# Single and paired edits in a nanobody directed at a bacterial polyketide cyclase

The target is a bacterial polyketide cyclase.

Target sequence: MTEANEFVYTRVLDAPRELVFKVWSEVEHLKNWWGPVGLELGIAKLDFRPGGIFHYNMRSPEGDVMWGRFVYREIIAPEKIVFINSFSNEEGDAVRAPFSAEFPIEILNTVSFIENEGKTTLTLRGAPLNATEEELIFYSGMFESMEQGFGGTFDQLAEYLTKV

Starting nanobody (VHH), numbered sequentially along the chain: ELQLVESGGGLVQAGGSLTVSCAASGFTLSDYYMGWSRQAPGKERELVAGIFRNGIKAYADTVKGRFTISRDNAKNTLYLQMNSLKPEDTAMYYCARGRGSDPYWYAIMYYWGQGTQVTVSG

All structures and outcomes below are computed predictions, and no binding has been measured.

Candidate 1. In the p.Ala58Phe variant, predicted recognition of the target is poorer than in the starting design, which remains the running best. Binder Ala58, in CDR2, lies against target Phe99, Ser100 and Phe138. With phenylalanine there, the binder cannot be placed reliably on the target. The likely explanation is that a methyl group fits beside the target's aromatic rings, whereas another ring finds no room.

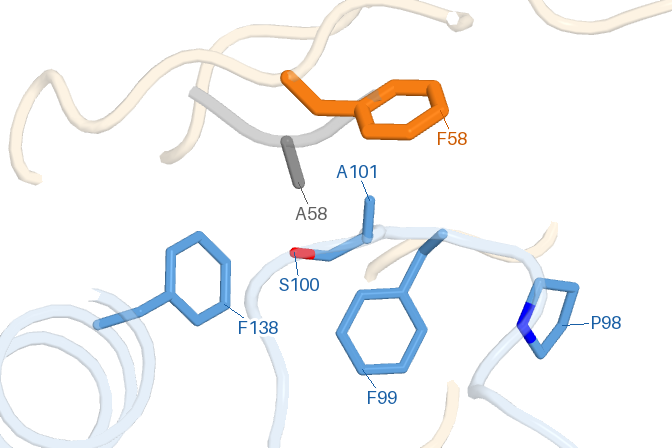
The p.Ala58Phe site beside target Phe99, Ser100 and Phe138, with the old side chain in gray, the new one in orange and target residues in blue. In every panel, a dashed line is a polar contact in that particular model; a bond that most other predictions lack is treated as absent in the text.

Candidate 2. Relative to the running best, p.Tyr106Ala is predicted to make the nanobody a better binder, and the edit is carried forward. In CDR3, Tyr106 only grazes target Pro36, and the alanine has similarly little contact with target Phe99. The larger changes occur nearby: binder Arg99 gains contact with target Leu39 and a salt bridge to target Glu62, and binder Pro103 meets target Phe103. Binder Ala107 leaves target Phe99, and binder Tyr110 loses a hydrogen bond to the backbone of target Val37. Removing a bulky, little-used ring may let the loop settle more favorably overall.

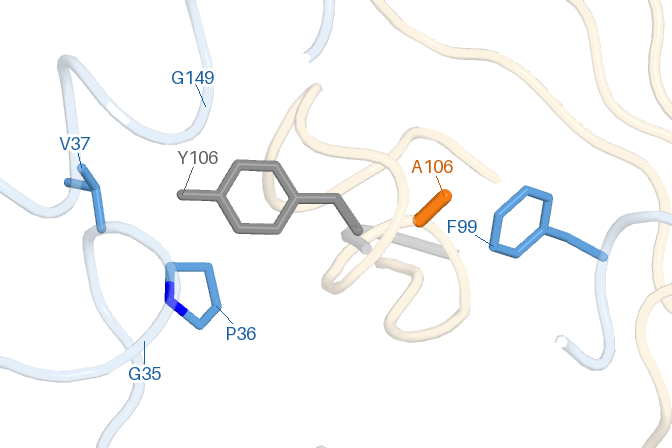
The p.Tyr106Ala site with target Pro36, Val37 and Phe99.

Candidate 3. With p.Tyr59Val in place, the binder is expected to underperform the running best. The backbone of CDR2 Tyr59 hydrogen-bonds to the backbones of target Phe99 and Ala101, and valine keeps only the bond to Ala101. Binder Arg99 also loses its newly gained contacts. A side chain can affect bonds made by its own main chain, and the beta-branched valine may shift this strand out of alignment.

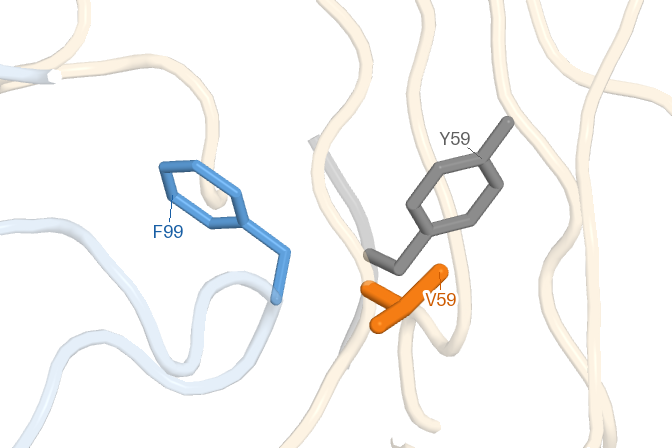
The p.Tyr59Val site with target Phe99.

Candidate 4. Following p.Tyr59Pro, the nanobody is predicted to bind far more weakly. Proline loses the backbone bonds to both target Phe99 and Ala101 and merely brushes target Ser100 and Ala101, while neighboring binder Ala58 comes away from target Phe99. Proline has no amide hydrogen to donate and restricts backbone geometry, which plausibly makes it more disruptive than valine.

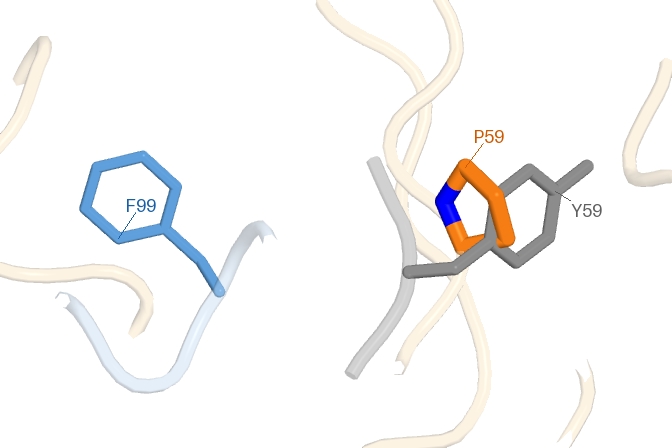
The p.Tyr59Pro site with target Phe99.

Candidate 5. The p.Met109Arg variant is expected to show much weaker binding than the running best. In CDR3, Met109 makes only glancing contact with target Ser60, Glu62 and Asp64. These acidic neighbors might seem to suit arginine, yet the variant yields no dependable model of the complex. The sparse original contacts do not explain so large a loss.

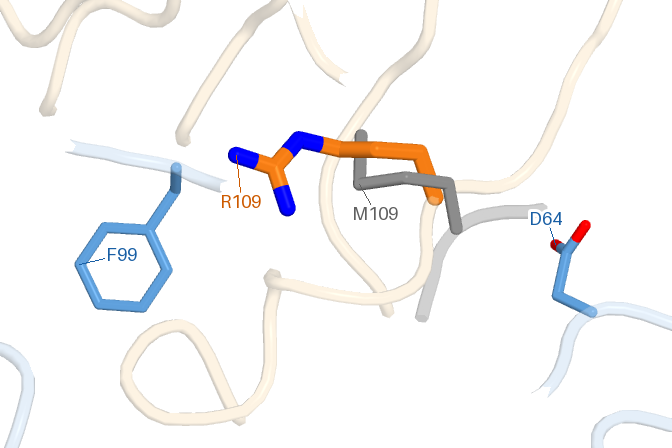
The p.Met109Arg site with target Asp64 and Phe99.

Candidate 6. In the p.Ser101Asp variant, modelled recognition of the target is improved over the running best, and the edit is kept. CDR3 Ser101 hydrogen-bonds to the backbone of target Gly149, whereas aspartate rests against and hydrogen-bonds to target Ser145, about a helical turn away. Binder Tyr104 gains contact with target Met146, binder Tyr110 meets target Leu39, and the backbone of binder Met109 bonds to target Asp64. These gains appear to outweigh the losses, which include the salt bridge from binder Arg99 to target Glu62.

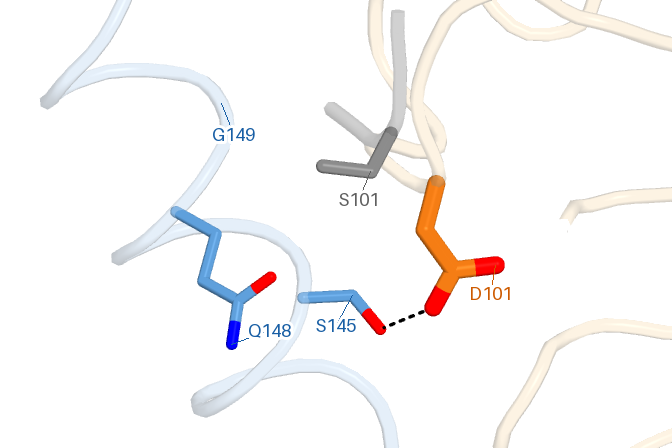
The p.Ser101Asp site with target Ser145, Gln148 and Gly149.

Candidate 7. Relative to the running best, p.Pro103Tyr and p.Ala107Phe together are predicted to give a poorer binder. Both enlarge CDR3 side chains. Binder Pro103 contacts target Phe99, Phe103, Met142 and Met146, and tyrosine trades Phe99 and Met142 for target Ser145 and Phe150. Binder Ala107 touches target Pro98, while phenylalanine also reaches target Met66, Phe87 and Phe99. However, binder Asp101 loses its hold on target Ser145, and binder Tyr104 leaves target Met146. The added bulk may displace the loop, although neither edit can be blamed alone.

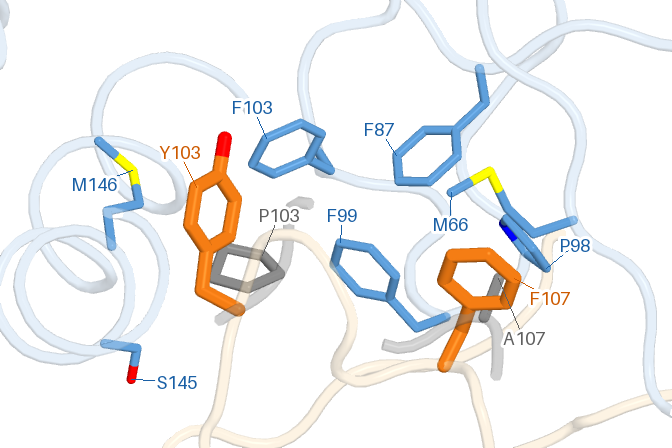
The p.Pro103Tyr and p.Ala107Phe sites with target Met66, Phe87, Phe99, Phe103 and Met146.

Candidate 8. With p.Met109Phe in place, the binder is computed to underperform the running best. The backbone hydrogen bond from binder Met109 to target Asp64 disappears, and the ring only skims target Ser60 and Asp64. Since both arginine and phenylalanine fare worse, this position may prefer a side chain that is at once flexible and uncharged.

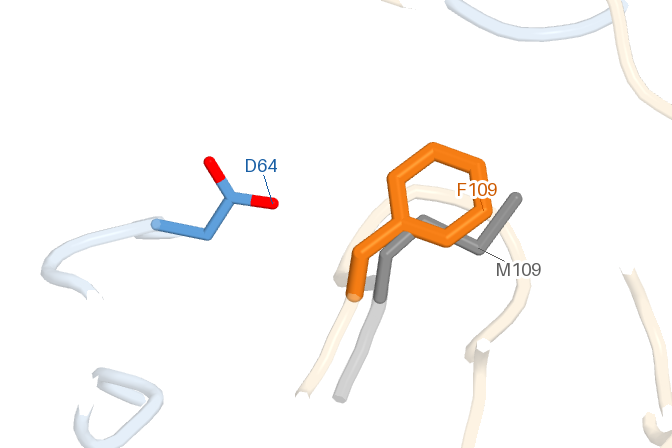
The p.Met109Phe site with target Asp64.

Candidate 9. Following p.Phe52Leu and p.Tyr104Thr, the nanobody is expected to bind more weakly. CDR2 Phe52 lies against target Phe99 and Met142, and leucine retains only Met142. CDR3 Tyr104 contacts target Ile107, Met146 and Phe150, whereas threonine finds no lasting partner. Binder Ile56, Ala58 and Pro103 also lose hydrophobic contacts. This nonpolar surface probably favors the reach and broad faces of aromatic rings, but the two edits' contributions cannot be separated.

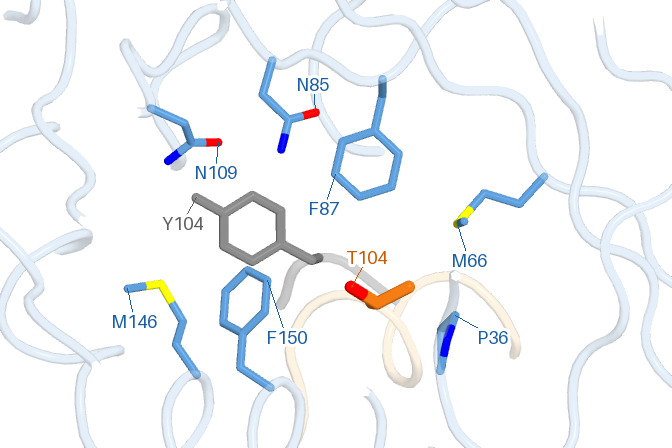
The p.Tyr104Thr site with target Phe87, Met146 and Phe150.

Candidate 10. The variant combining p.Pro103Val and p.Trp105Ser is predicted to show stronger binding than the running best, and both CDR3 edits are carried forward. Valine keeps proline's contacts with target Phe99, Phe103 and Met142, exchanges target Met146 for Ser145, and adds a backbone hydrogen bond to that serine. Binder Trp105 spreads over target Trp34, Gly35, Pro36, Met58 and Met66, while its replacement touches only Pro36. Binder Arg53 swaps a hydrogen bond to target Gln148 for a salt bridge to target Glu144, and binder Asp101 gains a backbone bond to target Gln148 while giving up some contact with Ser145. Freeing the backbone from proline may help, as may removing the large indole, but neither edit is tested alone.

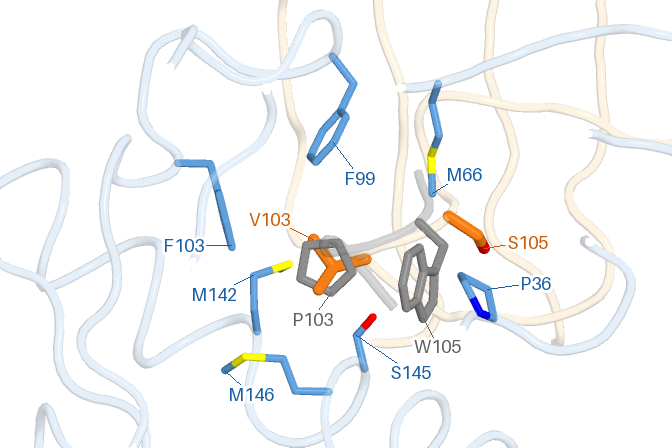
The p.Pro103Val and p.Trp105Ser sites with target Pro36, Phe99, Phe103, Met142 and Ser145.

Candidate 11. In the variant with p.Tyr33Asn and p.Gly100Tyr, predicted recognition is poorer than in the running best. CDR1 Tyr33 lightly touches target Phe99, and asparagine makes no persistent contact. CDR3 Gly100 grazes target Gln148, whereas tyrosine lies along target Val37, Gly38 and Leu39 and hydrogen-bonds to the Gly38 backbone. Binder Arg99 moves from that loop to target Glu62, and binder Arg53 loses its salt bridge to target Glu144. The new ring may largely displace existing contacts, though the CDR1 edit could also be responsible.

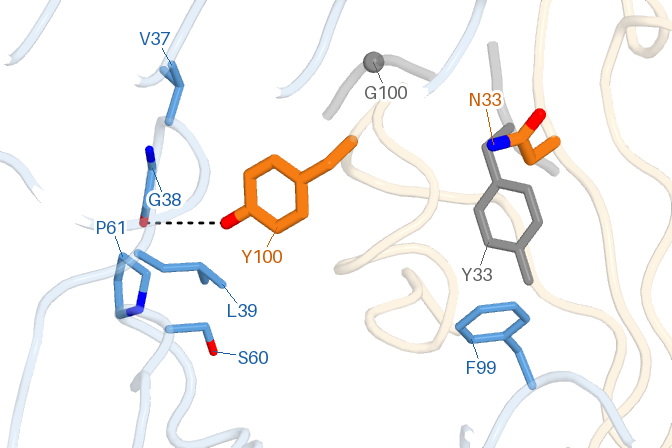
The p.Gly100Tyr and p.Tyr33Asn sites with target Val37, Gly38, Leu39 and Phe99.

Candidate 12. Relative to the running best, p.Arg53Asn is expected to make the nanobody a poorer binder. CDR2 Arg53 forms a salt bridge with target Glu144, while the shorter, neutral asparagine scarcely reaches target Gln148. Binder Lys64 also loses its salt bridge to target Glu134, and binder Tyr110 parts from target Gly38. The result suggests that length and positive charge are useful at binder position 53.

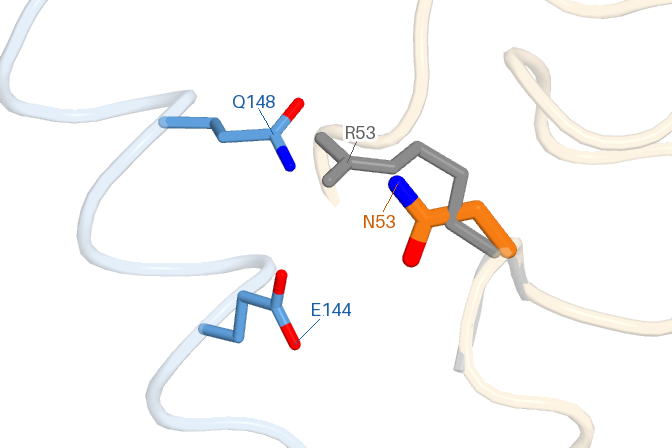
The p.Arg53Asn site with target Glu144 and Gln148.

Candidate 13. With p.Val103Asn in place, the binder is predicted to underperform the running best by a wide margin. Binder Val103 nestles among target Phe99, Phe103, Met142 and Ser145. Asparagine makes only faint contacts and lacks the backbone bond to target Ser145, and adjacent binder Tyr104 withdraws from target Phe103 and Met146. A polar amide is costly to bury without hydrogen-bond partners, which probably explains its poor fit in this hydrophobic patch.

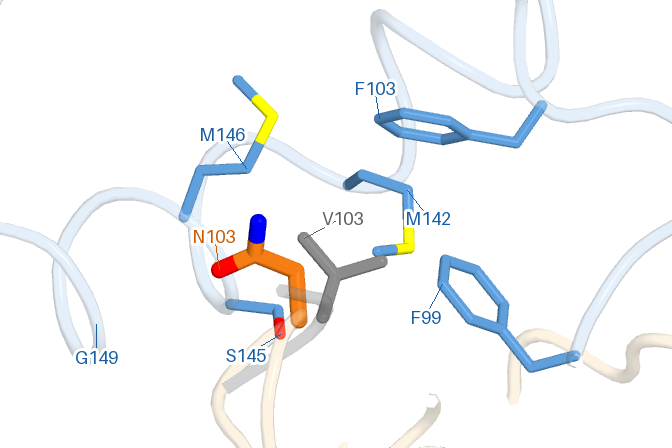
The p.Val103Asn site with target Phe99, Phe103, Met142, Ser145 and Met146.

Candidate 14. Following p.Arg53Met and p.Asp101Ile, the nanobody is computed to bind far more weakly. Methionine loses arginine's salt bridge to target Glu144 and finds no stable substitute. Binder Asp101 makes backbone hydrogen bonds with target Ser145 and Gln148, which isoleucine only brushes. Binder Tyr110 also loses its bonds to the backbones of target Val37 and Gly38. Nonpolar side chains seem ill suited to this polar stretch of helix, although each edit's share is unknown.

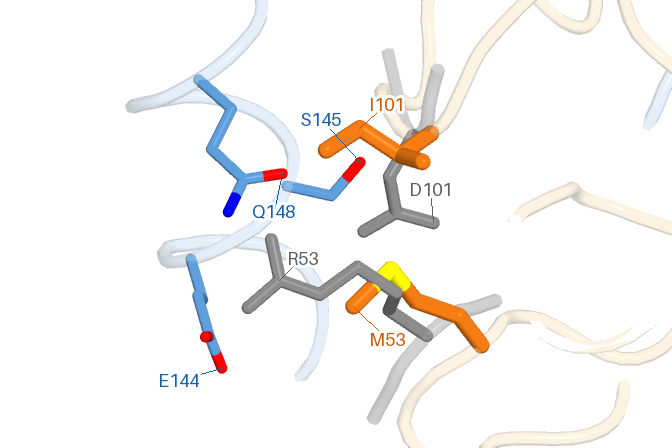
The p.Asp101Ile and p.Arg53Met sites with target Glu144, Ser145 and Gln148.

Candidate 15. The p.Arg99Gln variant is expected to show binding about on par with the running best, and the edit is not adopted. CDR3 Arg99 rests against target Val37 and Gly38. Glutamine keeps the Val37 contact, while binder Tyr110 loses its hydrogen bond to the backbone of target Gly38. This arginine forms no salt bridge to the target in the running best, which may be why its charge is dispensable.

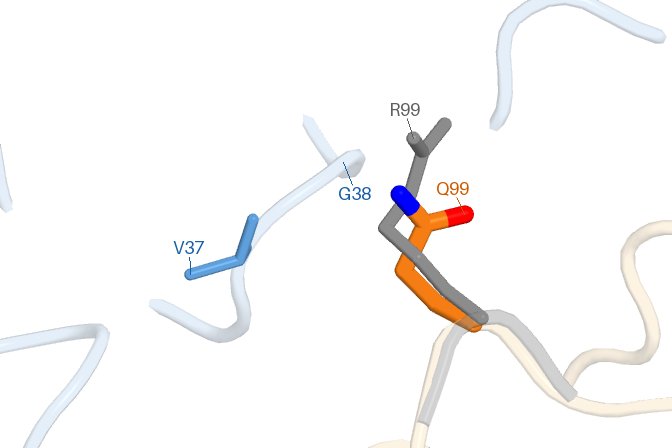
The p.Arg99Gln site with target Val37 and Gly38.

The best design overall is candidate 10, which carries p.Ser101Asp, p.Pro103Val, p.Trp105Ser and p.Tyr106Ala, all in CDR3. It is predicted to bind far better than the starting design, and its interface is modelled with confidence.

Final sequence: ELQLVESGGGLVQAGGSLTVSCAASGFTLSDYYMGWSRQAPGKERELVAGIFRNGIKAYADTVKGRFTISRDNAKNTLYLQMNSLKPEDTAMYYCARGRGDDVYSAAIMYYWGQGTQVTVSG

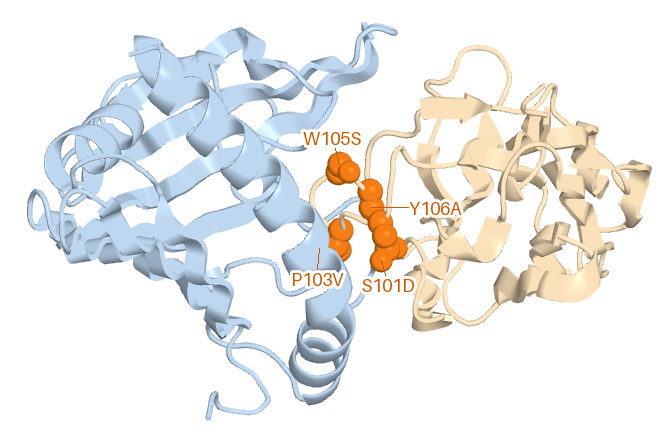
The whole final complex, with the target in pale blue, the binder in pale orange and the side chains that differ from the start as orange spheres.

The predictions favor a binder that covers the hydrophobic surface around target Phe99, Phe103, Phe138, Met142, Met146 and Phe150 with side chains of matching size. In CDR2, these are aromatic Phe52, aliphatic Ile56 and small Ala58, with Tyr59 pairing its backbone with the target's. In CDR3, they are compact, nonpolar Val103 and aromatic Tyr104, followed by small residues at 105 to 107. Binder Ile108 and Tyr110 extend the interface toward target Leu39, and methionine is the preferred residue of those tried at binder position 109.

Polar target residues favor polar partners: binder Arg53 for target Glu144, binder Lys64 for target Glu102 and Glu134, and binder Asp101 beside target Ser145 and Gln148. Binder position 99 accepts either arginine or glutamine.

On the binder, the predictions argue against a large ring at 58 or 106, valine or proline at 59, asparagine at 53 or 103, and arginine or phenylalanine at 109. On the evidence of paired edits only, they also disfavor enlarging 103 and 107, shrinking 52 and 104, making 53 and 101 nonpolar, and combining asparagine at 33 with tyrosine at 100.